User: A tryptophan on one of the target's helices stands out in this binding site. The target is a zinc ribbon domain-containing protein from Phascolarctobacterium succinatutens, possibly just one domain, and the design is an 85-residue minibinder.

Target: MLLNKKRKGGAYTAKRDYLLSGKFFCGYCGSAMQGYSCCTRGNMYYYYSCARKDRVPADRCKQKMIRAEVIEHWIMSTLEKEIFSDAGIQRVADSMSTDFGNVNKEVKNATTVLLQRKAAAERKLNNLYQVIEDGDADEFDMQRLKKAKEELRNINNEICETAVKSAPDIDTSKIISLLKNMREEIFAKKIATTQNKRLNCL

Starting binder: MSSLVYIEDPDGNPVRFYFPDDDFLADLFEIIVEKYFPGSPEGRRLLERIRRVLARRARERKDLSDESRRERYQERYREFARELR

Modelled complex:
């Protein structure tokens, strides 16, 4: 085992980084699609292969190996067209504006209901305070007061929780800017060069 | 729920795969963010927001949207397979 470290430390061939490793699965059997590398006449070839295909000879999965570079480029091109193109960024921005509107409406409706419940609980509490100030409170009135205070606390907590849920982390203009910056980093036809720069920098 | 993708390679052999989450585009976006911007707090927040938006849209546009996406993915896959030869 330790002897194999010396072979790895002297490697003149870079390991293949499989973009989809651990992330996608065979559509026939559900097994992981695993990175597979082979060398033929000095040329390296890279694939994703269904894990079940190698382990169950009598019931082999019919999934053929997929050229890794092909599927990876297809995924990158799909993402570029659907999310990072100018049209894609606009579609995401429009959808986020609609989603924010729907979420805000739901939060406003929930808050309105909670405020109505709060007003009712406050009226109940004020009535009980009046009974106590008049000196007529008995044990049932004191128990009702305690319950009314607890109910009001619970309502106030729900209002706070609803307000936290409505707070956006990022507004739409910042998301557009972030997507455009990511597009420059990812799709400038320098992905391999950028990766090599990061590895070779010092 | 998983997003199932069905495409054919340039030789006509069927290739079927899925990502474990509900929206194929959101899964792709996550893969890219993890690959190129690992550990970014801003990237993580963006993922959460975009995943939610895209997943909602996919659920609202179920069967017909899935069929159209599959046809689009098929056409793209064939193009890129030829470019890498």
């Amino acid at each position: 085992m330790l002897l194999n470290k010396k072979r790895k430390g002297g490697a003149y061939t870079a390991k293949r980084d499989y973009l989809l490793s651990g992330k996608f699965f065979c559509g026939y059997c559900g097994s992981a699609m695993q990175g597979y590398s082979c060398c033929t006449r000095g040329n390296m070839y890279y694939y994703y292969s269904c894990a079940r295909k190698d382990r169950v000879p009598a019931d082999r999965c019919k999934q053929k190996m997929i050229r890794a570079e092909v599927i990876e480029h297809w995924i990158m091109s799909t993402l570029e067209k659907e999310i990072f193109s100018d049209a894609g960024i606009q579609r995401v921005a429009d959808s986020m504006s609609t989603d924010f509107g729907n979420v805000n409406k739901e939060v406003k409706n929930a808050t309105t209901v909670l405020l109505q419940r709060k007003a009712a609980a406050e009226r109940k509490l004020n009535n009980l305070y009046q009974v106590i100030e008049d000196g007529d409170a008995d044990e049932f009135d004191m128990q009702r007061l305690k319950k009314a205070k607890e109910e009001l606390r619970n309502i106030n907590n729900e209002i706070c929780e609803t307000a936290v849920k409505s707070a956006p982390d990022i507004d739409t203009s910042k998301i557009i800017s972030l997507l455009k910056n990511m597009r420059e980093e990812i799709f400038a036809k320098k992905i391999a060069t950028t990766q090599n720069k990061r590895l070779n920098c010092l | 729920m998983s997003s199932l993708v069905y495409i054919e390679d340039p030789d006509g052999n069927p290739v079927r795969f899925y990502f474990p989450d509900d929206d194929f585009l959101a899964d792709l976006f996550e893969i890219i963010v993890e690959k190129y911007f690992p550990g970014s707090p801003e990237g993580r927040r963006l993922l959460e927001r975009i995943r939610r938006v895209l997943a909602r849209r996919a659920r609202e546009r179920k069967d017909l949207s899935d069929e159209s996406r599959r046809e689009r993915y098929q056409e793209r896959y064939r193009e890129f397979a030829r470019e890498l030869r």

How do they meet?

Reply: All the structures and binding outcomes here are computed, not measured. That tryptophan, target W74, lies against the binder's F17, F24, Y73, Y77 and F80. The binder's second strand runs along the target loop around G27, and its three helices cover a largely hydrophobic surface. Each variant makes swaps in the parent, the best binder so far, and is compared with it.

User: Which direction does the affinity move with L25F?

Reply: Downward, in the prediction. L25, in the binder's first helix, rests against target E82. The variant cannot be placed reliably, so it is only an inference that the ring is too bulky here.

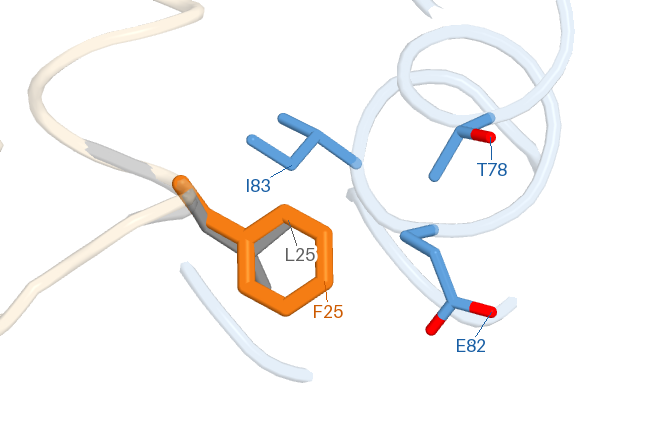
L25F near target T78, E82 and I83, with the old side chain gray, the new one orange and target residues blue. Throughout, dashed lines are the polar contacts of just the one model drawn; a bond that most other predictions lack is treated as absent in the text.

User: Does R56Y with Y73F improve binding, or is it a liability?

Reply: It's a predicted liability. R56, in the second helix, forms a salt bridge with target D99, which tyrosine cannot replace. Y73, in the third, touches target W74 and hydrogen-bonds to it through the backbone. The lost charge is a plausible cause, but the swaps come together and the new pose is uncertain.

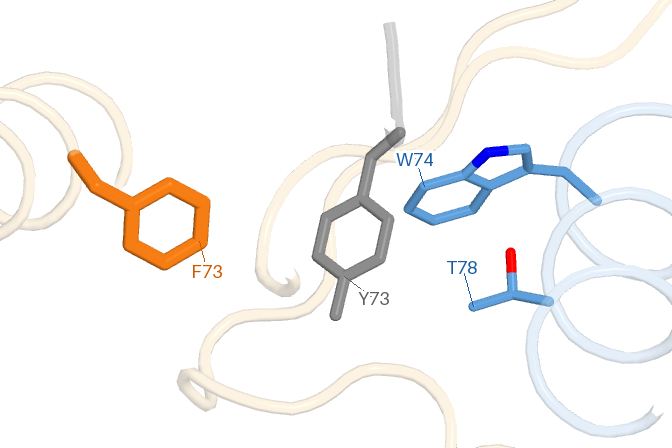
Y73F near target W74 and T78, with the variant laid onto the parent's pose.

User: Before I order F17Y with L54T, does the pair hurt binding?

Reply: Yes, predicted binding suffers badly. F17, on the second strand, nestles among target F24, I71 and W74, while L54 only grazes target I83. Both swaps add a hydroxyl, which is costly to bury without a partner. With no trustworthy pose, neither can be singled out.

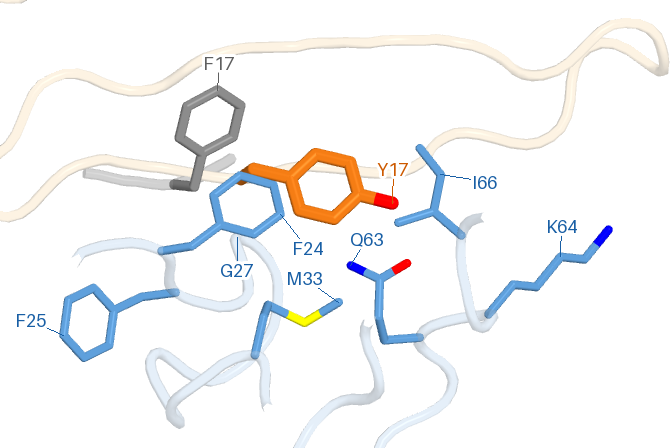
F17Y with target F24, F25, G27, M33, Q63, K64 and I66.

User: Which way does the affinity go with L46Y and R56N?

Reply: Sharply downward, as modelled. L46, in the second helix, fits against target I175, L178 and L179, where tyrosine may be too large. Asparagine at 56 gives up the charge that pairs with target D99. Either could be responsible, and again no dependable pose emerges.

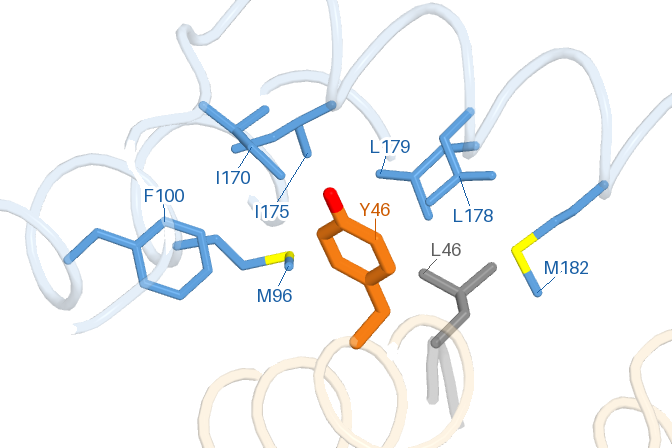
L46Y with target M96, F100, I170, I175, L178, L179 and M182.

User: Is P20R with F37I an improvement or a liability?

Reply: A liability, by the prediction. Both loop positions keep their partners, target F25 for 20 and target M182 for 37. Elsewhere some contacts form, while binder F29, L46 and F80 lose target L179, I175 and H73 respectively. Losing proline's rigidity or the aromatic ring may shift the fit.

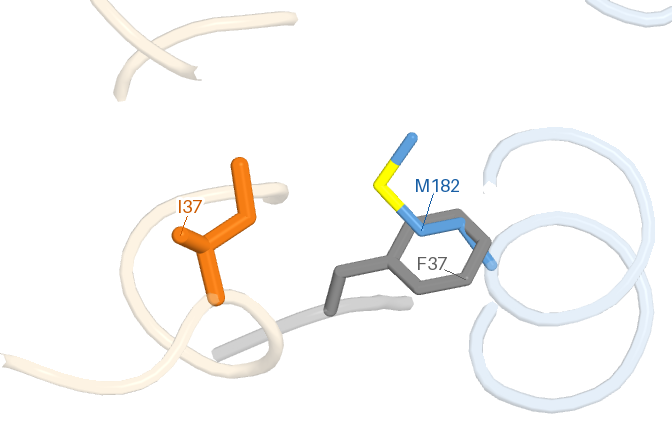
F37I beside target M182, with the parent laid onto the new pose.

User: Would I31M hurt binding if I ordered it?

Reply: Yes, binding is expected to suffer. I31, in the first helix, touches target L19 and K23, and methionine keeps only K23. The branched isoleucine seems better shaped to cover that leucine.

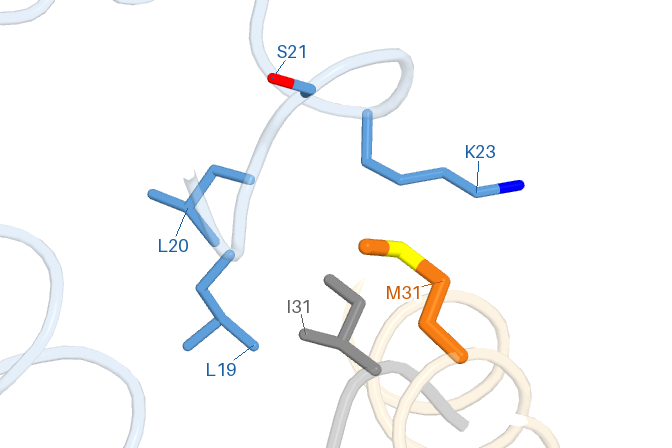
I31M with target L19, L20, S21 and K23.

User: Where does the affinity move with P14R and G43Q?

Reply: Upward in the prediction, so this variant becomes the parent. On the second strand, R14 brushes target Y28 and Q63 as proline did, and now K64 too. Q43 reaches target L178, where glycine had no steady contact. Nearby, binder L47 gains target M182, and L46 trades target I175 for I170. Proline generally suits strands poorly, as glycine does helices, so either swap might help.

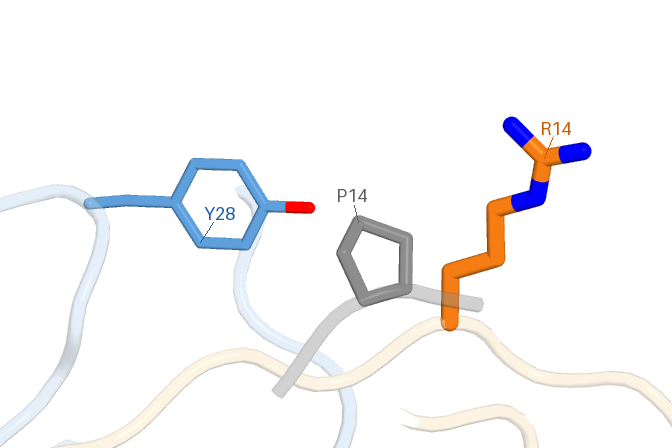
P14R beside target Y28.

User: Does Y18F with R76I help, or is it a liability?

Reply: Neither; it's predicted to be neutral, and the parent stays. F18 keeps the backbone hydrogen bond to target F25 and the same loop contacts, suggesting the hydroxyl is dispensable. In the third helix, I76 exchanges a salt bridge with target E82 for contact with target H73 and W74, possibly an even trade.

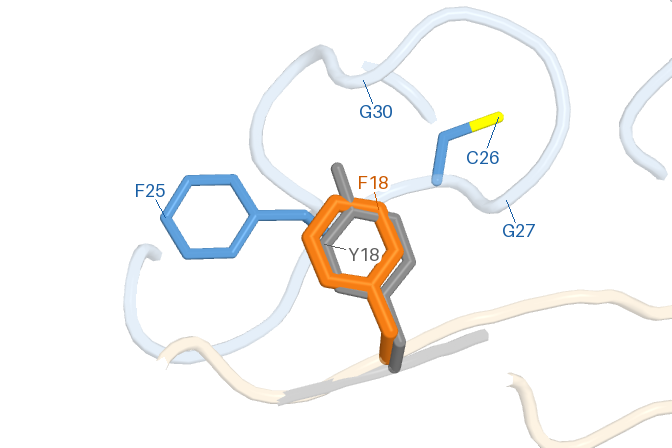
Y18F with target F25, C26, G27 and G30.

User: Before N13Y goes on the order sheet, does it hurt binding?

Reply: No, it's essentially neutral as modelled, and isn't kept. Both side chains lean on target K64 from the second strand, so the ring finds no new partner. Contacts elsewhere come and go.

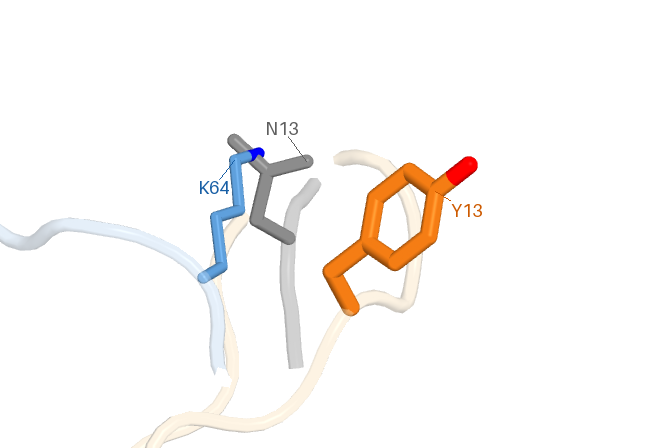
N13Y beside target K64.

User: Which direction does the affinity take with I7L?

Reply: Upward, by the prediction, giving a new parent. I7, on the first strand, has no consistent target contact, but leucine reaches target W74. Binder Y73 also regains contact with that ring, and binder R72 pairs with target E82. Branching farther from the backbone probably helps leucine fill the space beside the tryptophan.

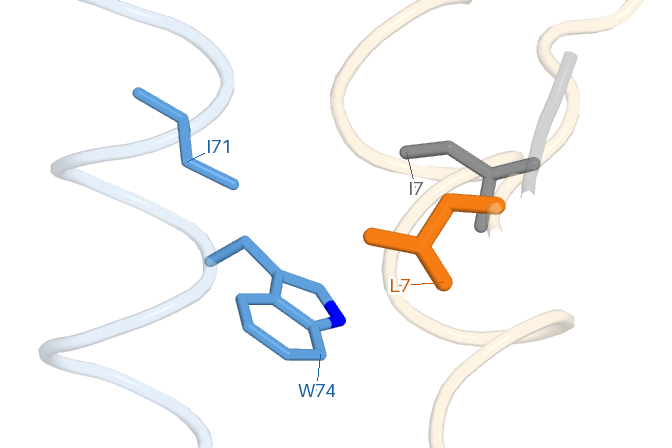
I7L with target I71 and W74.

User: Does L28Y improve binding or work against it?

Reply: It works against predicted binding. L28, in the first helix, meets target I75, and tyrosine adds target L20 and L79. Touching more doesn't ensure a better fit: the ring may crowd this hydrophobic patch or bury its hydroxyl.

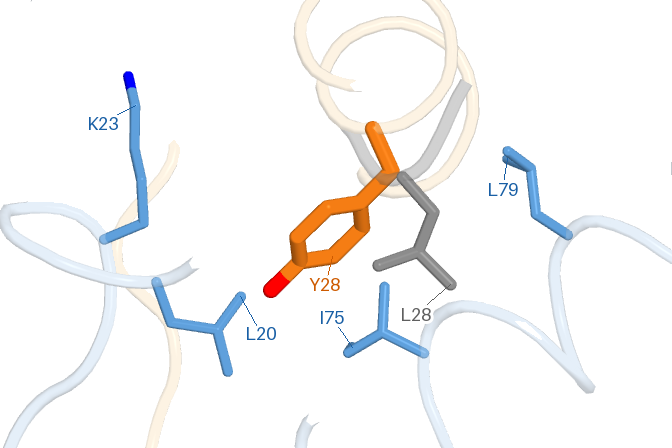
L28Y with target L20, K23, I75 and L79.

User: And if I order L28Q, does that hurt?

Reply: Yes, predicted binding suffers here too. Glutamine touches target I75 and L79, placing an amide against hydrocarbon. Together, the two variants suggest this spot prefers a modestly sized, fully nonpolar side chain.

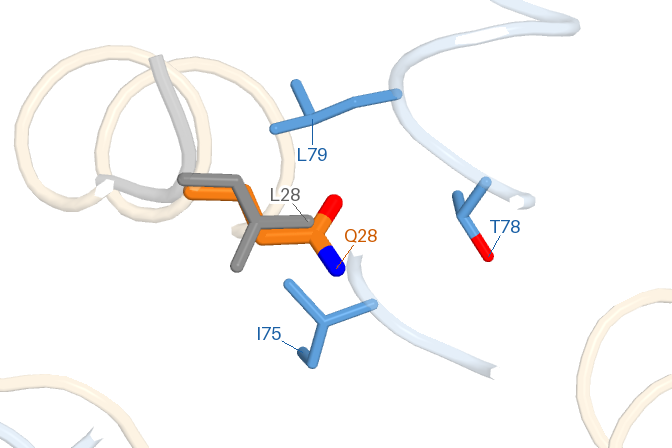
L28Q with target I75, T78 and L79.

User: How does the affinity move with V53M?

Reply: In the prediction it stays put, and so does the parent. From the second helix, methionine keeps valine's contacts with target S95 and M96 and adds V92. Binder I50 loses target L179, though, which may offset the gain.

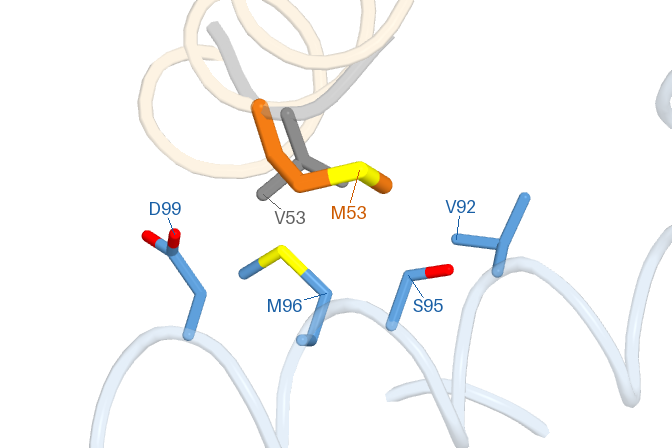
V53M with target V92, S95, M96 and D99.

User: Is R16H a benefit or a liability?

Reply: A predicted liability. Histidine preserves the second strand's backbone hydrogen bonds to target G27 and Q63 and still lies against target Y28. The contacts don't explain the drop.

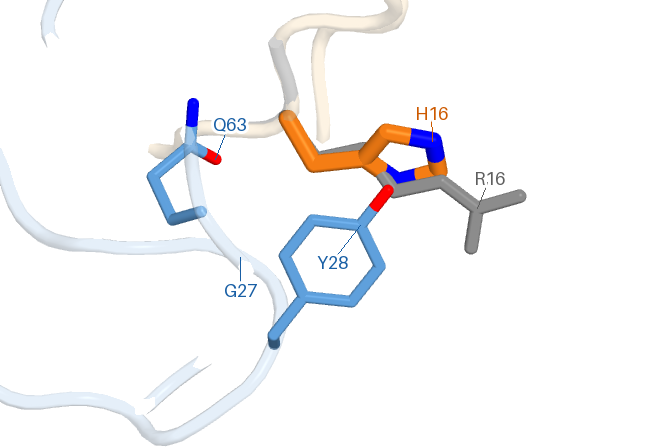
R16H with target G27, Y28 and Q63.

User: Before I order R72L with F80L, will binding be hurt?

Reply: No, the pair is computed to be about neutral, and isn't carried forward. Both sit in the third helix. L72 gives up the salt bridge to target E82, and L80 keeps target H73 and W74 but loses S77. Neither lost contact appears essential.

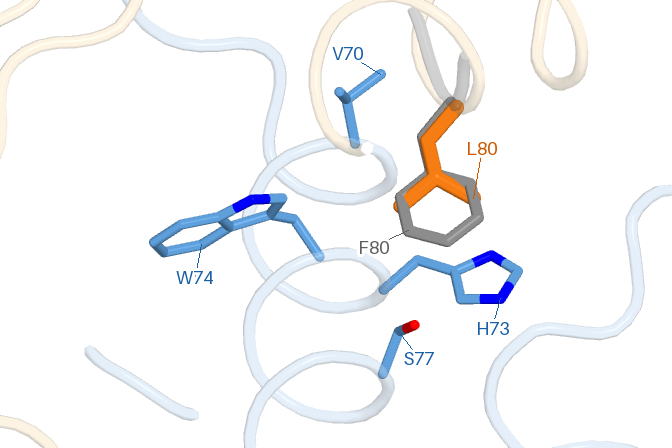
F80L with target V70, H73, W74 and S77.

User: Which way does D21G move the affinity?

Reply: Upward, as modelled, and it joins the parent. Neither residue at this loop position touches the target steadily, and binder E34 even loses a salt bridge with target K23. Glycine might ease the turn into the first helix, but the contacts offer no explanation.

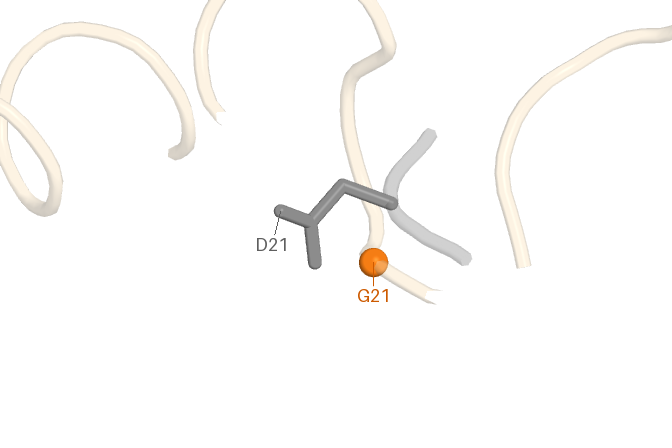
D21G, with no target residue close enough to be drawn.

User: Does F19M with I32V improve binding, or is it a liability?

Reply: It improves predicted binding, and both swaps are kept. In the loop, M19 holds target F24 but releases K23 and I75. In the first helix, V32 holds target M76, L79 and I186 but releases L19. Meanwhile binder Y36 gains target M76, binder R76 gains target T78, and binder R56 hydrogen-bonds to the backbone of target S95. Slimmer side chains may let the binder settle better, though the credit can't be divided.

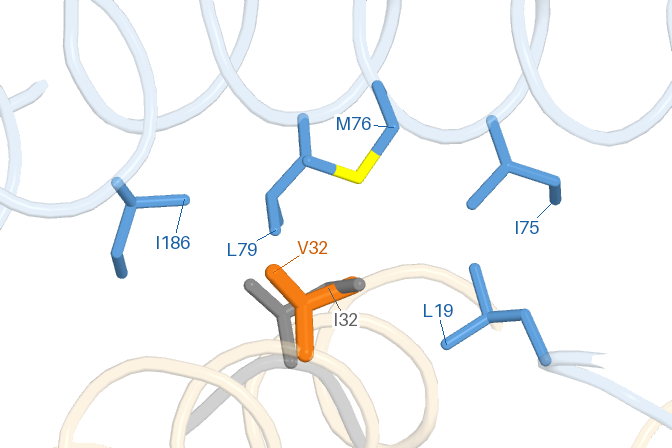
I32V with target L19, I75, M76, L79 and I186.

User: Before I put Y36D on the order sheet, does it hurt binding?

Reply: Yes, binding is predicted to suffer. Y36, in the first helix, covers target M76 and I186, whereas aspartate only skims I186. Binder I31 and K35 also lose target L19. A short, charged side chain probably leaves this hydrophobic patch uncovered.

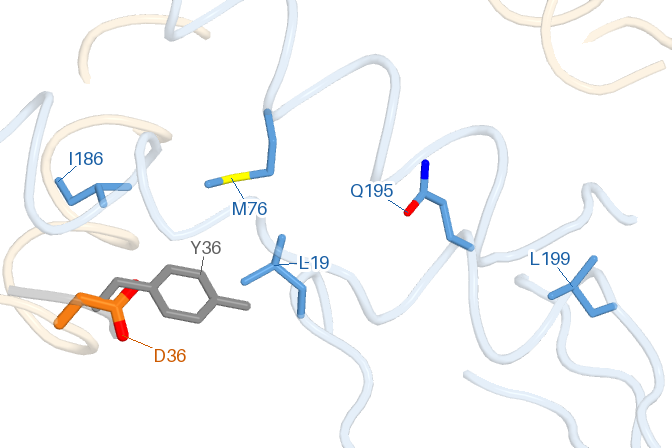
Y36D with target L19, M76, I186, Q195 and L199.

User: Which design comes out best overall?

Reply: The one carrying I7L, P14R, F19M, D21G, I32V and G43Q. It is predicted to bind far better than the start, with a confidently modelled interface.

Final binder: MSSLVYLEDPDGNRVRFYMPGDDFLADLFEIVVEKYFPGSPEQRRLLERIRRVLARRARERKDLSDESRRERYQERYREFARELR

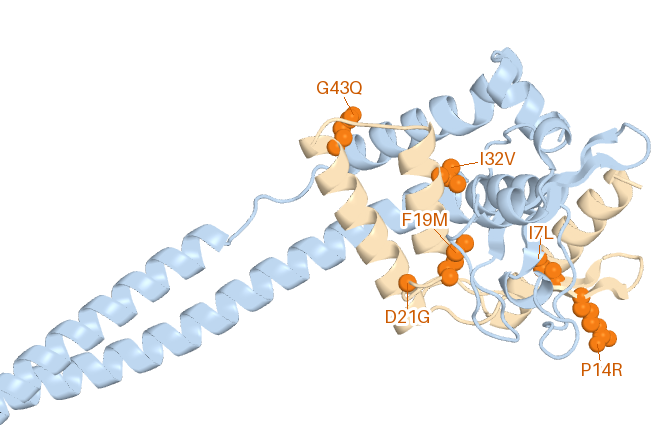
The final complex, with the target pale blue, the binder pale orange and side chains that differ from the start as orange spheres.

User: So what does this target want from a binder?

Reply: The predictions favor nonpolar cover around target W74, supplied by binder L7, F17, F24, Y73, Y77 and F80, and backbone hydrogen bonds from binder positions 16 and 18 to target G27 and F25. Arginine does better than histidine at 16.

Along the binder's first helix, they favor leucine at 25 and 28, isoleucine at 31 and tyrosine at 36, with F29 and V32 also meeting the target's hydrophobic helices. Binder F37, L46, L47 and I50 cover the patch around target L178, L179 and M182. At the rim, binder R56 pairs with target D99 and looks worth keeping, although it is never changed alone.

Glycine is favored at binder position 21, as are R14 with Q43 and M19 with V32, each judged only as a pair. Positions 13, 18, 53, 72, 76 and 80 appear to tolerate the swaps tried. The predictions argue against bulky rings at 25 and 28, a polar side chain at 28, methionine at 31 and aspartate at 36. Tyrosine at 17 or 46 is also suspect, since each appears, alongside another swap, in a variant with a steep predicted loss.